# Side-chain changes in a nanobody against a Gloeobacterales transcriptional regulator

The helical site on this Gloeobacterales transcriptional regulator mixes charged and nonpolar chemistry. Glutamates and arginines lie among leucine, isoleucine, tyrosine and several small residues, so a binder must cover hydrophobic surface without leaving charged groups cut off from both water and hydrogen-bond partners. The binder here is a nanobody (VHH). All structures and binding outcomes below are predictions, with no experimental measurements behind them.

Target sequence: MPFPRSRSRPPKLRLPLVLNREECEVLGCALEQAIAEAAPGSDELALLYTLLRKTERIGRKFADEATRWGTDDLGDD

Starting nanobody: QVQLQESGGGLVQAGGSLRLSCAASGRISNVFIMGWYRQAPGKERELVATIGNWGVTKYADSVRGRFTIARDNAKNTVYLQMNSLNPEDTAVYYCNADAIPEGAEGYSPYWGQGTQVTVSS

Computed backbone of the complex, before any changes:
Amino acid sequence: MPFPRSRSRPPKLRLPLVLNREECEVLGCALEQAIAEAAPGSDELALLYTLLRKTERIGRKFADEATRWGTDDLGDD
Amino acid sequence: QVQLQESGGGLVQAGGSLRLSCAASGRISNVFIMGWYRQAPGKERELVATIGNWGVTKYADSVRGRFTIARDNAKNTVYLQMNSLNPEDTAVYYCNADAIPEGAEGYSPYWGQGTQVTVSS
């Protein structure tokens, strides 16, 4: 991921995670296993849910991309 | 707000089966883990089973092999198939979900009103 070439200020320490479809599915499952074992109301559970929400958003992009590029893909959904 | 509506409880003889359902409704941004807890008179509420959107399940040891949790993500609905019921399964069964209502910044736990399951000998 290229950063802006501007020198106005450095970006925050937040970097992208690039996943393919299979990696996204594995990550979602692994996060849910961790969630199932986390203490209710814990800070760790809240962070795990934040990560899961991001992973779900990535997963939706795979579905959206298929819809944009193919009528045959739409027929199956 | 998120509402959980349980159905399917009742009276059944030992060895019998019941199927519980719970649907989440309202203005919901995300529904994550859903599940079932139960509380018998004089006892603390205990986990029965949970299931996430990716299908990861967890079961209490006391129900493993007899109960099966399933989920329809399109309907935000969770089901509990209860087989080989015995009197010790008698309790109020509560649906539970961790969800983010539309407009909220974080998740909250939500609970149904509960449905009575009574197993007679």

Numbering is sequential along each chain and follows no antibody scheme. In the starting model, Ser29 and Asn30 of the first binding loop, CDR1, hydrogen-bond to target Arg53, while binder Phe32 rests against target Tyr49, Leu52, Arg53 and Glu56. In CDR2, Trp54 covers the surface around target Gly28, and CDR3 contributes contacts around target Tyr49. Each variant is compared with the parent sequence, meaning the best design up to that point.

## p.Val56Phe

Computed binding goes up with p.Val56Phe in CDR2. Valine touches target Cys29, Glu32 and Gln33; phenylalanine exchanges Cys29 for Ala36 and adds a backbone hydrogen bond to Glu32. The larger ring plausibly reaches farther along the helix. This variant becomes the parent sequence.

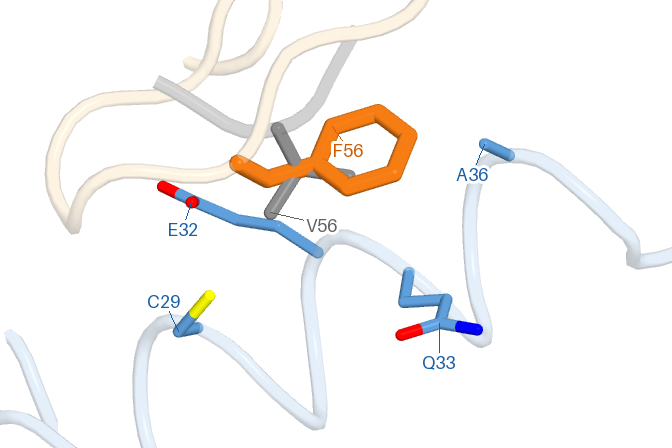
The p.Val56Phe change, with the old side chain in gray, the new one in orange and target Cys29, Glu32, Gln33 and Ala36 in blue. The close-ups each come from a single predicted structure, whose polar contacts are dashed; only those that persist from model to model count as bonds in the text.

## p.Ile33Trp

The CDR1 change p.Ile33Trp is computed to be unfavorable. Isoleucine contacts target Glu32 and Ile35, whereas tryptophan keeps only Glu32. Binder Gly55 gains a backbone hydrogen bond to target Glu32, but binder Ser29 and Asn30 lose their bonds to target Arg53, suggesting that the added bulk disturbs the loop in this background. Ile33 stays.

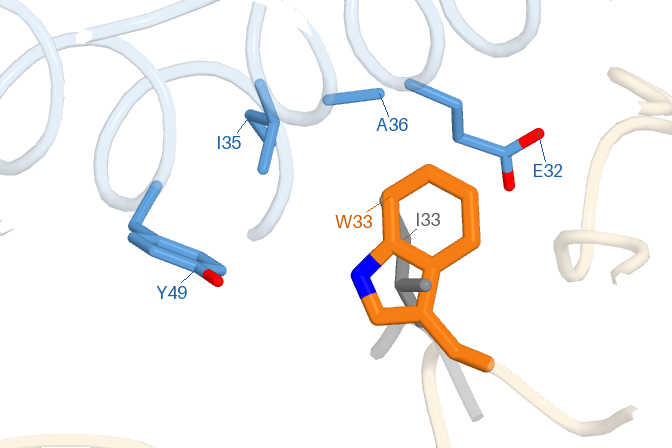
The p.Ile33Trp change beside target Glu32, Ile35, Ala36 and Tyr49.

## p.Trp54Phe

With p.Trp54Phe in CDR2, computed binding is essentially unchanged. Phenylalanine preserves the backbone hydrogen bond to target Glu32 and most of the packing around Gly28 and Cys29, trading target Gly59 for Leu52. A single ring appears sufficient here, but the parent sequence keeps Trp54.

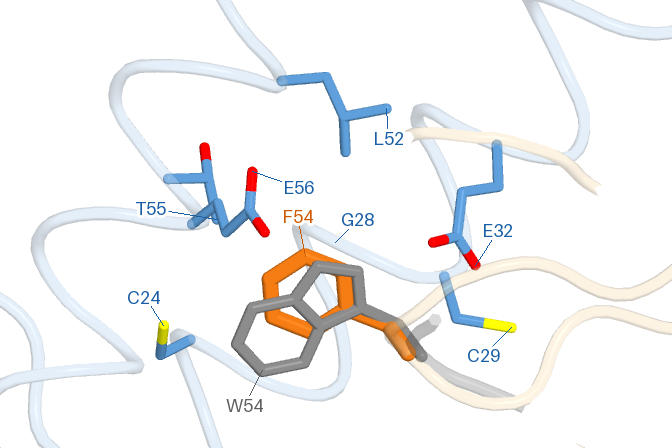
The p.Trp54Phe change among target residues including Gly28, Cys29, Glu32 and Leu52.

## p.Phe32Trp

Computed binding goes down with p.Phe32Trp in CDR1. The original phenylalanine lies against target Tyr49, Leu52, Arg53 and Glu56. The variant cannot be placed reliably on the target, so its contacts offer no explanation, and the change is dropped.

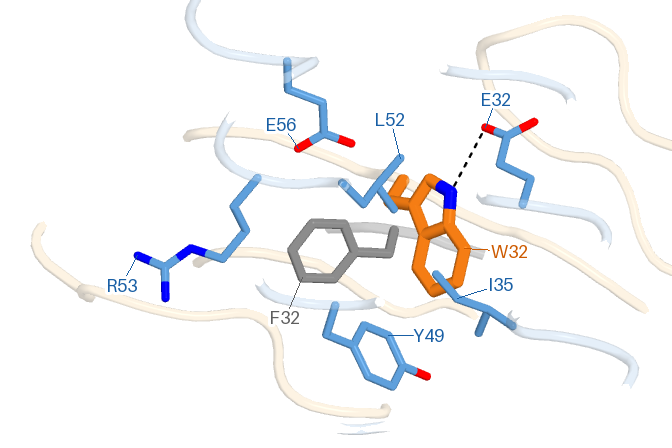
The p.Phe32Trp change near target Tyr49, Leu52, Arg53 and Glu56.

## p.Trp54His

The change p.Trp54His is computed to be favorable. Histidine gives up tryptophan's contacts with target Cys24, Thr55 and Gly59, but stays over Gly28 and Cys29 and forms hydrogen bonds to Glu25 and Glu56. Imidazole probably suits this spot by combining a flat face with nitrogens that can donate to the surrounding carboxylates. His54 joins Phe56 in the parent sequence.

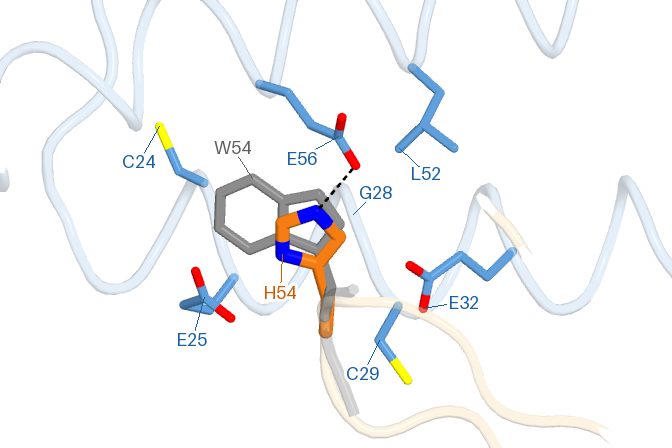
The p.Trp54His change with target Glu25, Gly28, Cys29, Glu32 and Glu56.

## p.Phe32Trp in the His54 background

On this parent sequence, p.Phe32Trp sends computed binding sharply down. Tryptophan retains target Tyr49 and Leu52 but loses phenylalanine's contacts with Arg53 and Glu56. Binder Ser29 and Asn30 no longer hydrogen-bond to target Arg53, and Asn30 replaces binder Asn53 as a partner for target Glu56. The larger ring seems poorly accommodated among these neighbors, and Phe32 remains.

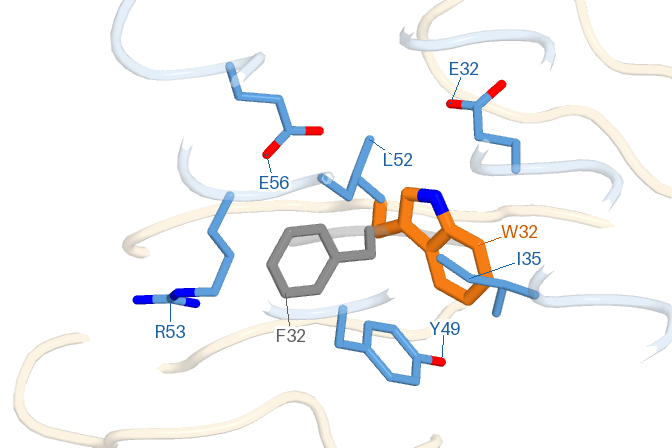
The p.Phe32Trp change with target Glu32, Ile35, Tyr49, Leu52, Arg53 and Glu56.

## p.Ile33Arg

The change p.Ile33Arg is computed to be strongly unfavorable and is discarded. Binder Ile33 makes a nonpolar contact with target Ile35, while the arginine variant has no dependable modelled arrangement. Placing a charge against that hydrophobic side chain may be costly, even with target Glu32 nearby.

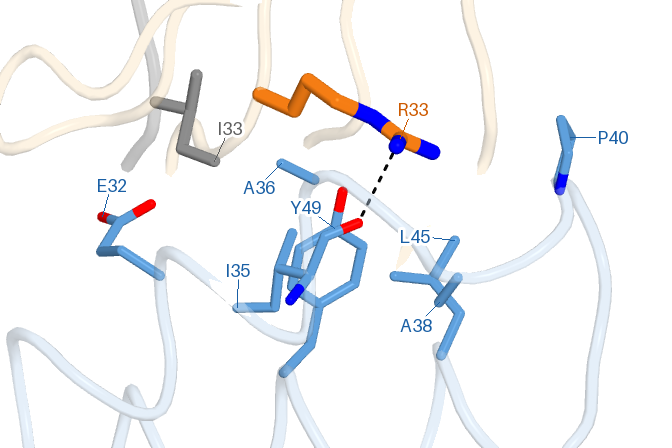
The p.Ile33Arg change near target Glu32, Ile35, Leu45 and Tyr49.

## p.Phe56Ile

Computed binding goes down steeply with p.Phe56Ile. Isoleucine still touches target Glu32 and Gln33 and makes a backbone hydrogen bond to Glu32, but it misses Ala36. Binder Ser29, Asn30 and Phe32 also lose interactions with target Arg53, although the latter two find other partners. A short, branched side chain apparently cannot replace the ring, so Phe56 is retained.

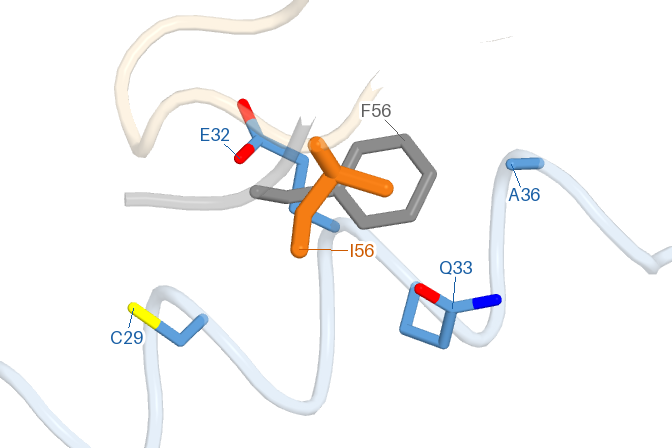
The p.Phe56Ile change against target Cys29, Glu32, Gln33 and Ala36.

## p.Phe32Trp/p.Ile33Trp/p.His54Phe

The combination p.Phe32Trp/p.Ile33Trp/p.His54Phe is computed to be favorable, and the nanobody shifts on the target. Binder Trp32 keeps target Leu52 and Glu56, leaves Tyr49 and Arg53, and hydrogen-bonds to Glu32. Binder Trp33 keeps target Ile35, adding contact with Glu32 and a hydrogen bond to Tyr49. Binder Phe54 exchanges histidine's side-chain hydrogen bonds for packing against target Leu52 and Thr55. Elsewhere in the binder, Gly55 and Phe56 gain backbone bonds to target Glu32, while Ser29, Asn30 and Asn53 lose hydrogen bonds.

Each tryptophan is unfavorable alone in earlier backgrounds, so the changes probably depend on one another, and none can be credited separately. All three enter the parent sequence.

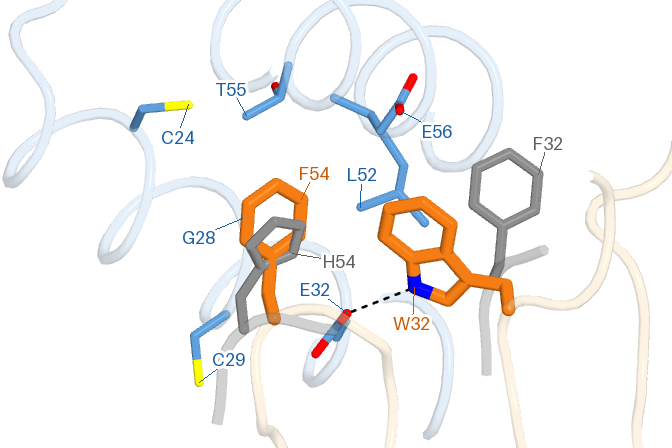
The p.Phe32Trp/p.His54Phe changes with target Gly28, Cys29, Glu32, Leu52 and Glu56.

## p.Phe56Val

Restoring valine through p.Phe56Val drives computed binding far down. Valine contacts target Cys29 instead of Ala36 and keeps its backbone bond to Glu32. The hydrogen bonds from binder Trp33 to target Tyr49 and from binder Gly55 to target Glu32 disappear, suggesting that the ring also helps seat its neighbors. Phe56 stays.

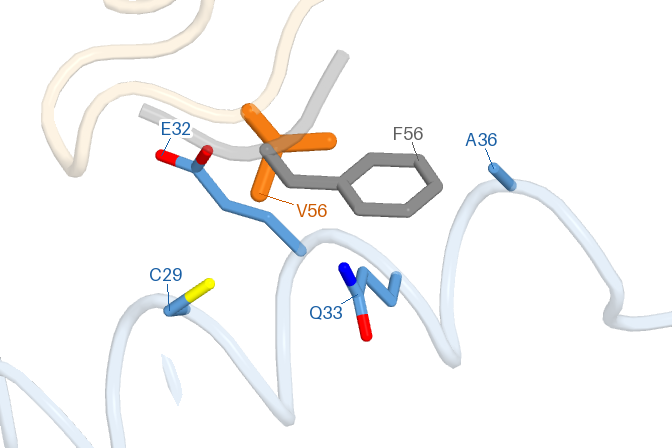
The p.Phe56Val change beside target Cys29, Glu32, Gln33 and Ala36.

## p.Phe54Arg

The change p.Phe54Arg is computed to be highly unfavorable. Phenylalanine covers target Gly28, Cys29, Leu52 and Thr55 along with the bordering glutamates; with arginine, no trustworthy complex emerges. The acidic border might seem to invite a cation, but the less polar center probably compensates poorly for stripping its water. The change is not kept.

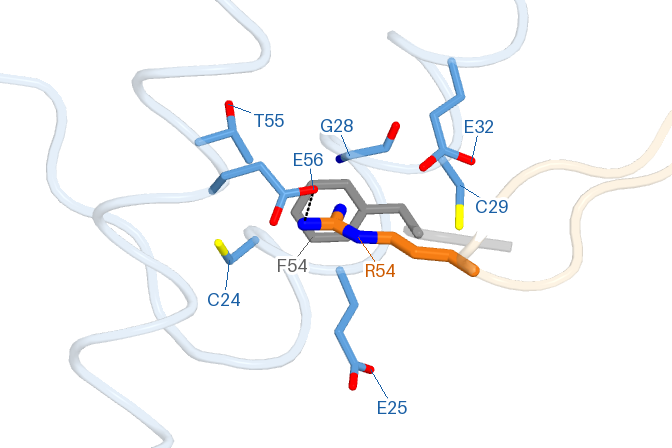
The p.Phe54Arg change among target Glu25, Gly28, Cys29, Glu32 and Glu56.

## p.Asn53Tyr/p.Gly55Asn/p.Phe56Val

Computed binding goes down greatly with p.Asn53Tyr/p.Gly55Asn/p.Phe56Val. In the parent sequence, each of these CDR2 residues hydrogen-bonds through its backbone to target Glu32. The variant's placement is uncertain, and it is set aside. Because p.Phe56Val is already very damaging alone, the effects of the other changes cannot be judged.

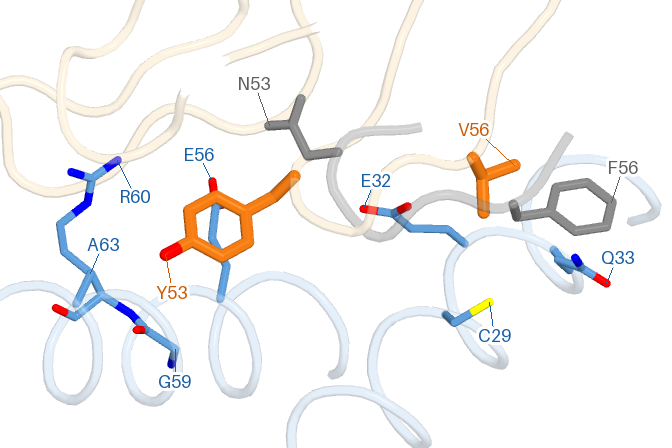
The p.Asn53Tyr/p.Phe56Val changes near target Cys29, Glu32, Gln33, Glu56 and Arg60.

## p.Gly52Asn

In CDR2, p.Gly52Asn is computed to be severely unfavorable. Glycine makes only marginal contact with target Glu32, and the variant yields no reliable binding geometry, so direct contacts do not account for the loss. The loop may need glycine's small size or backbone freedom. Gly52 is retained.

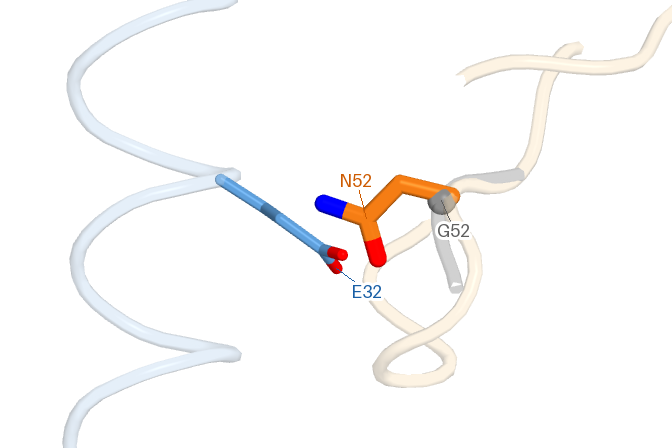
The p.Gly52Asn variant laid onto the pose of the parent sequence, beside target Glu32.

## p.Trp32Phe/p.Trp33Arg/p.Phe56Thr

Together, p.Trp32Phe/p.Trp33Arg/p.Phe56Thr bring computed binding sharply down. The replaced rings contact target Leu52 and Glu56, Ile35 and Tyr49, and Gln33 and Ala36, respectively, and all engage Glu32. No convincing complex is predicted for the variant, and the loss cannot be assigned to any one change. The parent sequence stands.

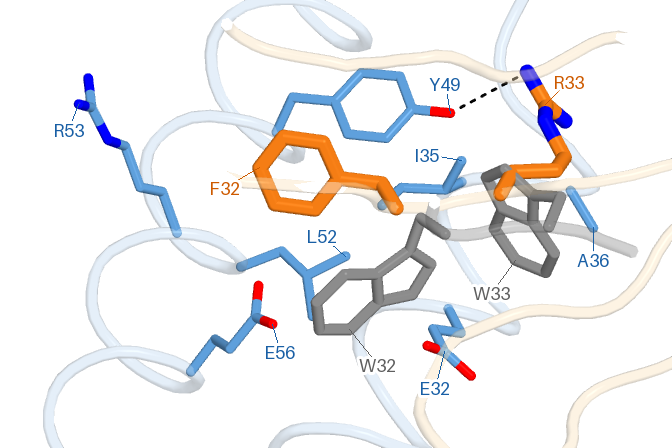
The p.Trp32Phe/p.Trp33Arg changes with target Glu32, Ile35, Tyr49, Leu52 and Glu56.

## p.Asn30Val

With p.Asn30Val in CDR1, computed binding goes up. Asparagine has no persistent target partner in this parent sequence, whereas valine rests against target Glu56, presumably along its methylene groups. Binder Ser29 regains its hydrogen bond to target Arg53 and adds a backbone bond to Arg60. Binder Trp32 gains contact with target Tyr49 but loses its bond to Glu32, and binder Phe54 and Ile100 give up some packing. Valine may help settle CDR1 against the helix, and it is carried forward.

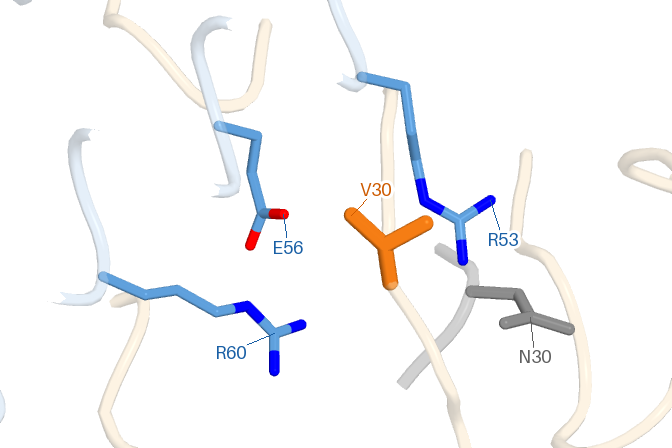
The p.Asn30Val change beside target Arg53, Glu56 and Arg60.

## p.Trp33Lys

The change p.Trp33Lys is computed to be very unfavorable. Tryptophan touches target Glu32 and Ile35 and hydrogen-bonds to Tyr49, while lysine makes no lasting contact. Binder Ser29 loses its bonds to target Arg53 and Arg60, although binder Glu105 gains a backbone bond to that same Arg53. As with arginine, a flexible cation seems ill suited to this patch. Trp33 remains.

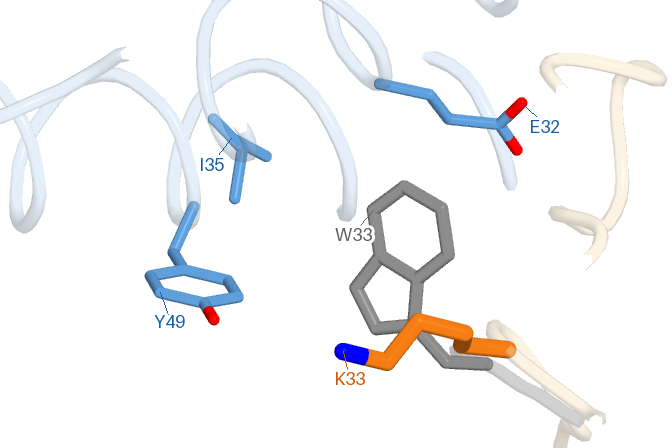
The p.Trp33Lys change near target Glu32, Ile35 and Tyr49.

## p.Phe54Arg in the Val30 background

Computed binding again goes far down with p.Phe54Arg. Phenylalanine here spans target Cys24, Gly28, Cys29, Glu32, Leu52, Thr55 and Glu56, and the arginine variant cannot be positioned with confidence. The repeat supports the inference that this spot disfavors a long, charged side chain. Phe54 stays.

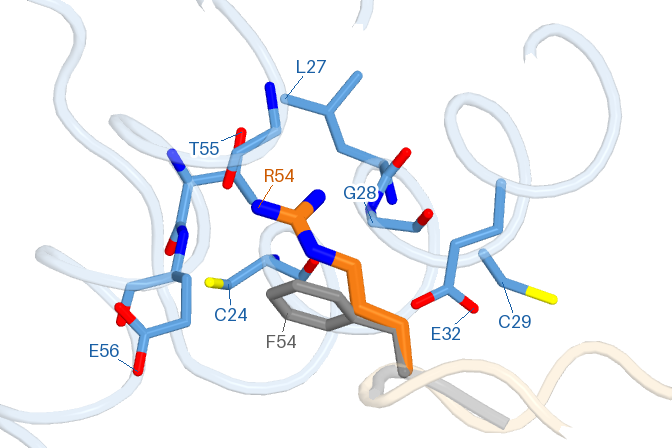
The p.Phe54Arg variant superimposed on the pose of the parent sequence, with target Cys24, Gly28, Glu32 and Leu52.

## p.Trp32Phe

The reversion p.Trp32Phe is computed to be unfavorable. Phenylalanine keeps target Tyr49, Leu52 and Arg53 but lacks tryptophan's contact with Glu56. The preference is opposite to that in the Ile33 backgrounds, which suggests that the larger ring pays off only once its surroundings have changed. Trp32 is kept.

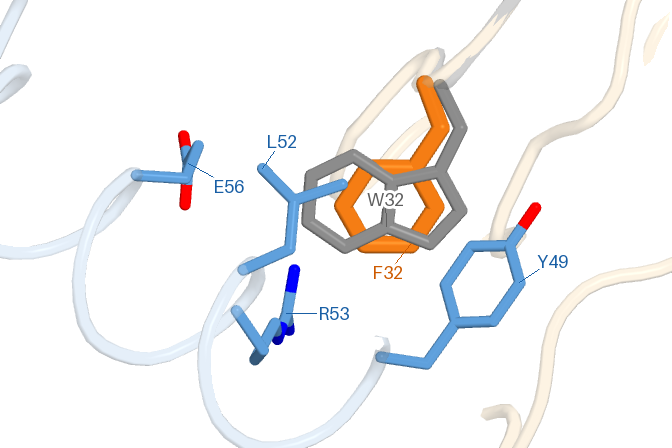
The p.Trp32Phe change against target Tyr49, Leu52, Arg53 and Glu56.

## p.Phe54Leu

Computed binding goes down steeply with p.Phe54Leu, which is not adopted. The phenyl ring lies across target Gly28 and its neighbors, whereas the leucine variant has no well-defined placement. Since tryptophan, histidine and phenylalanine are all accommodated, a flat aromatic shape appears to matter more than hydrophobicity alone.

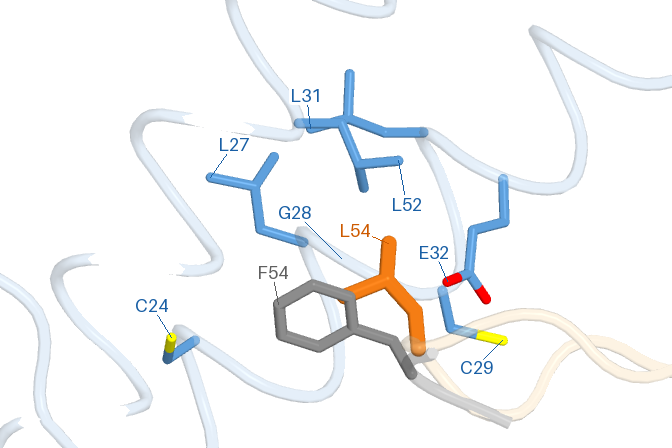
The p.Phe54Leu variant laid onto the pose of the parent sequence, with target Cys24, Gly28, Cys29, Glu32 and Leu52.

## The p.Asn30Val/p.Phe32Trp/p.Ile33Trp/p.Trp54Phe/p.Val56Phe design

The best design overall carries these five changes from the starting nanobody. Its computed binding is far higher than at the start, and its interface is predicted with confidence.

Final nanobody: QVQLQESGGGLVQAGGSLRLSCAASGRISVVWWMGWYRQAPGKERELVATIGNFGFTKYADSVRGRFTIARDNAKNTVYLQMNSLNPEDTAVYYCNADAIPEGAEGYSPYWGQGTQVTVSS

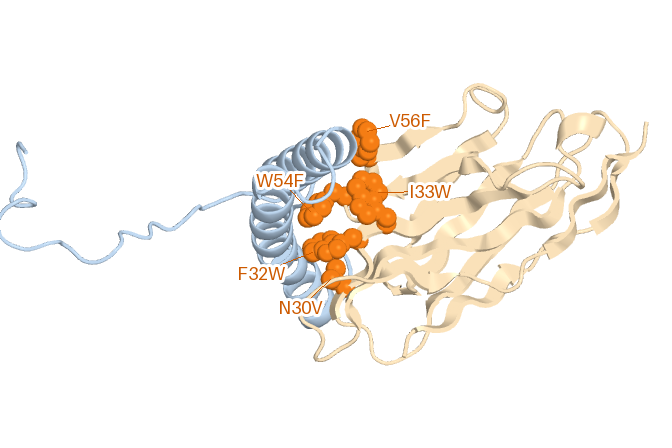
The whole final complex, with the target in pale blue, the binder in pale orange and side chains that differ from the start as orange spheres.

The predictions favor an interface carried by aromatic residues in CDR1 and CDR2, with CDR3 adding Tyr107 against target Tyr49. Binder position 54 prefers a flat ring over target Gly28, where the absence of a side chain leaves room. Position 56 prefers phenylalanine, which reaches target Ala36, while the backbone of binder residues 53 to 56 hydrogen-bonds to target Glu32. Tryptophans at binder positions 32 and 33 cover target Ile35, Tyr49 and Leu52; they are favored together alongside Phe54, though neither is when introduced alone. In that setting, valine is preferred to asparagine at binder position 30, with neighboring Ser29 engaging target Arg53 and Arg60.

In the binder, the predictions disfavor arginine or lysine at position 33, arginine or leucine at 54, valine or isoleucine at 56, and asparagine in place of Gly52. Despite the site's many glutamates, modelled binding is better served by fitted rings and well-placed hydrogen bonds than by the positive charges tried here.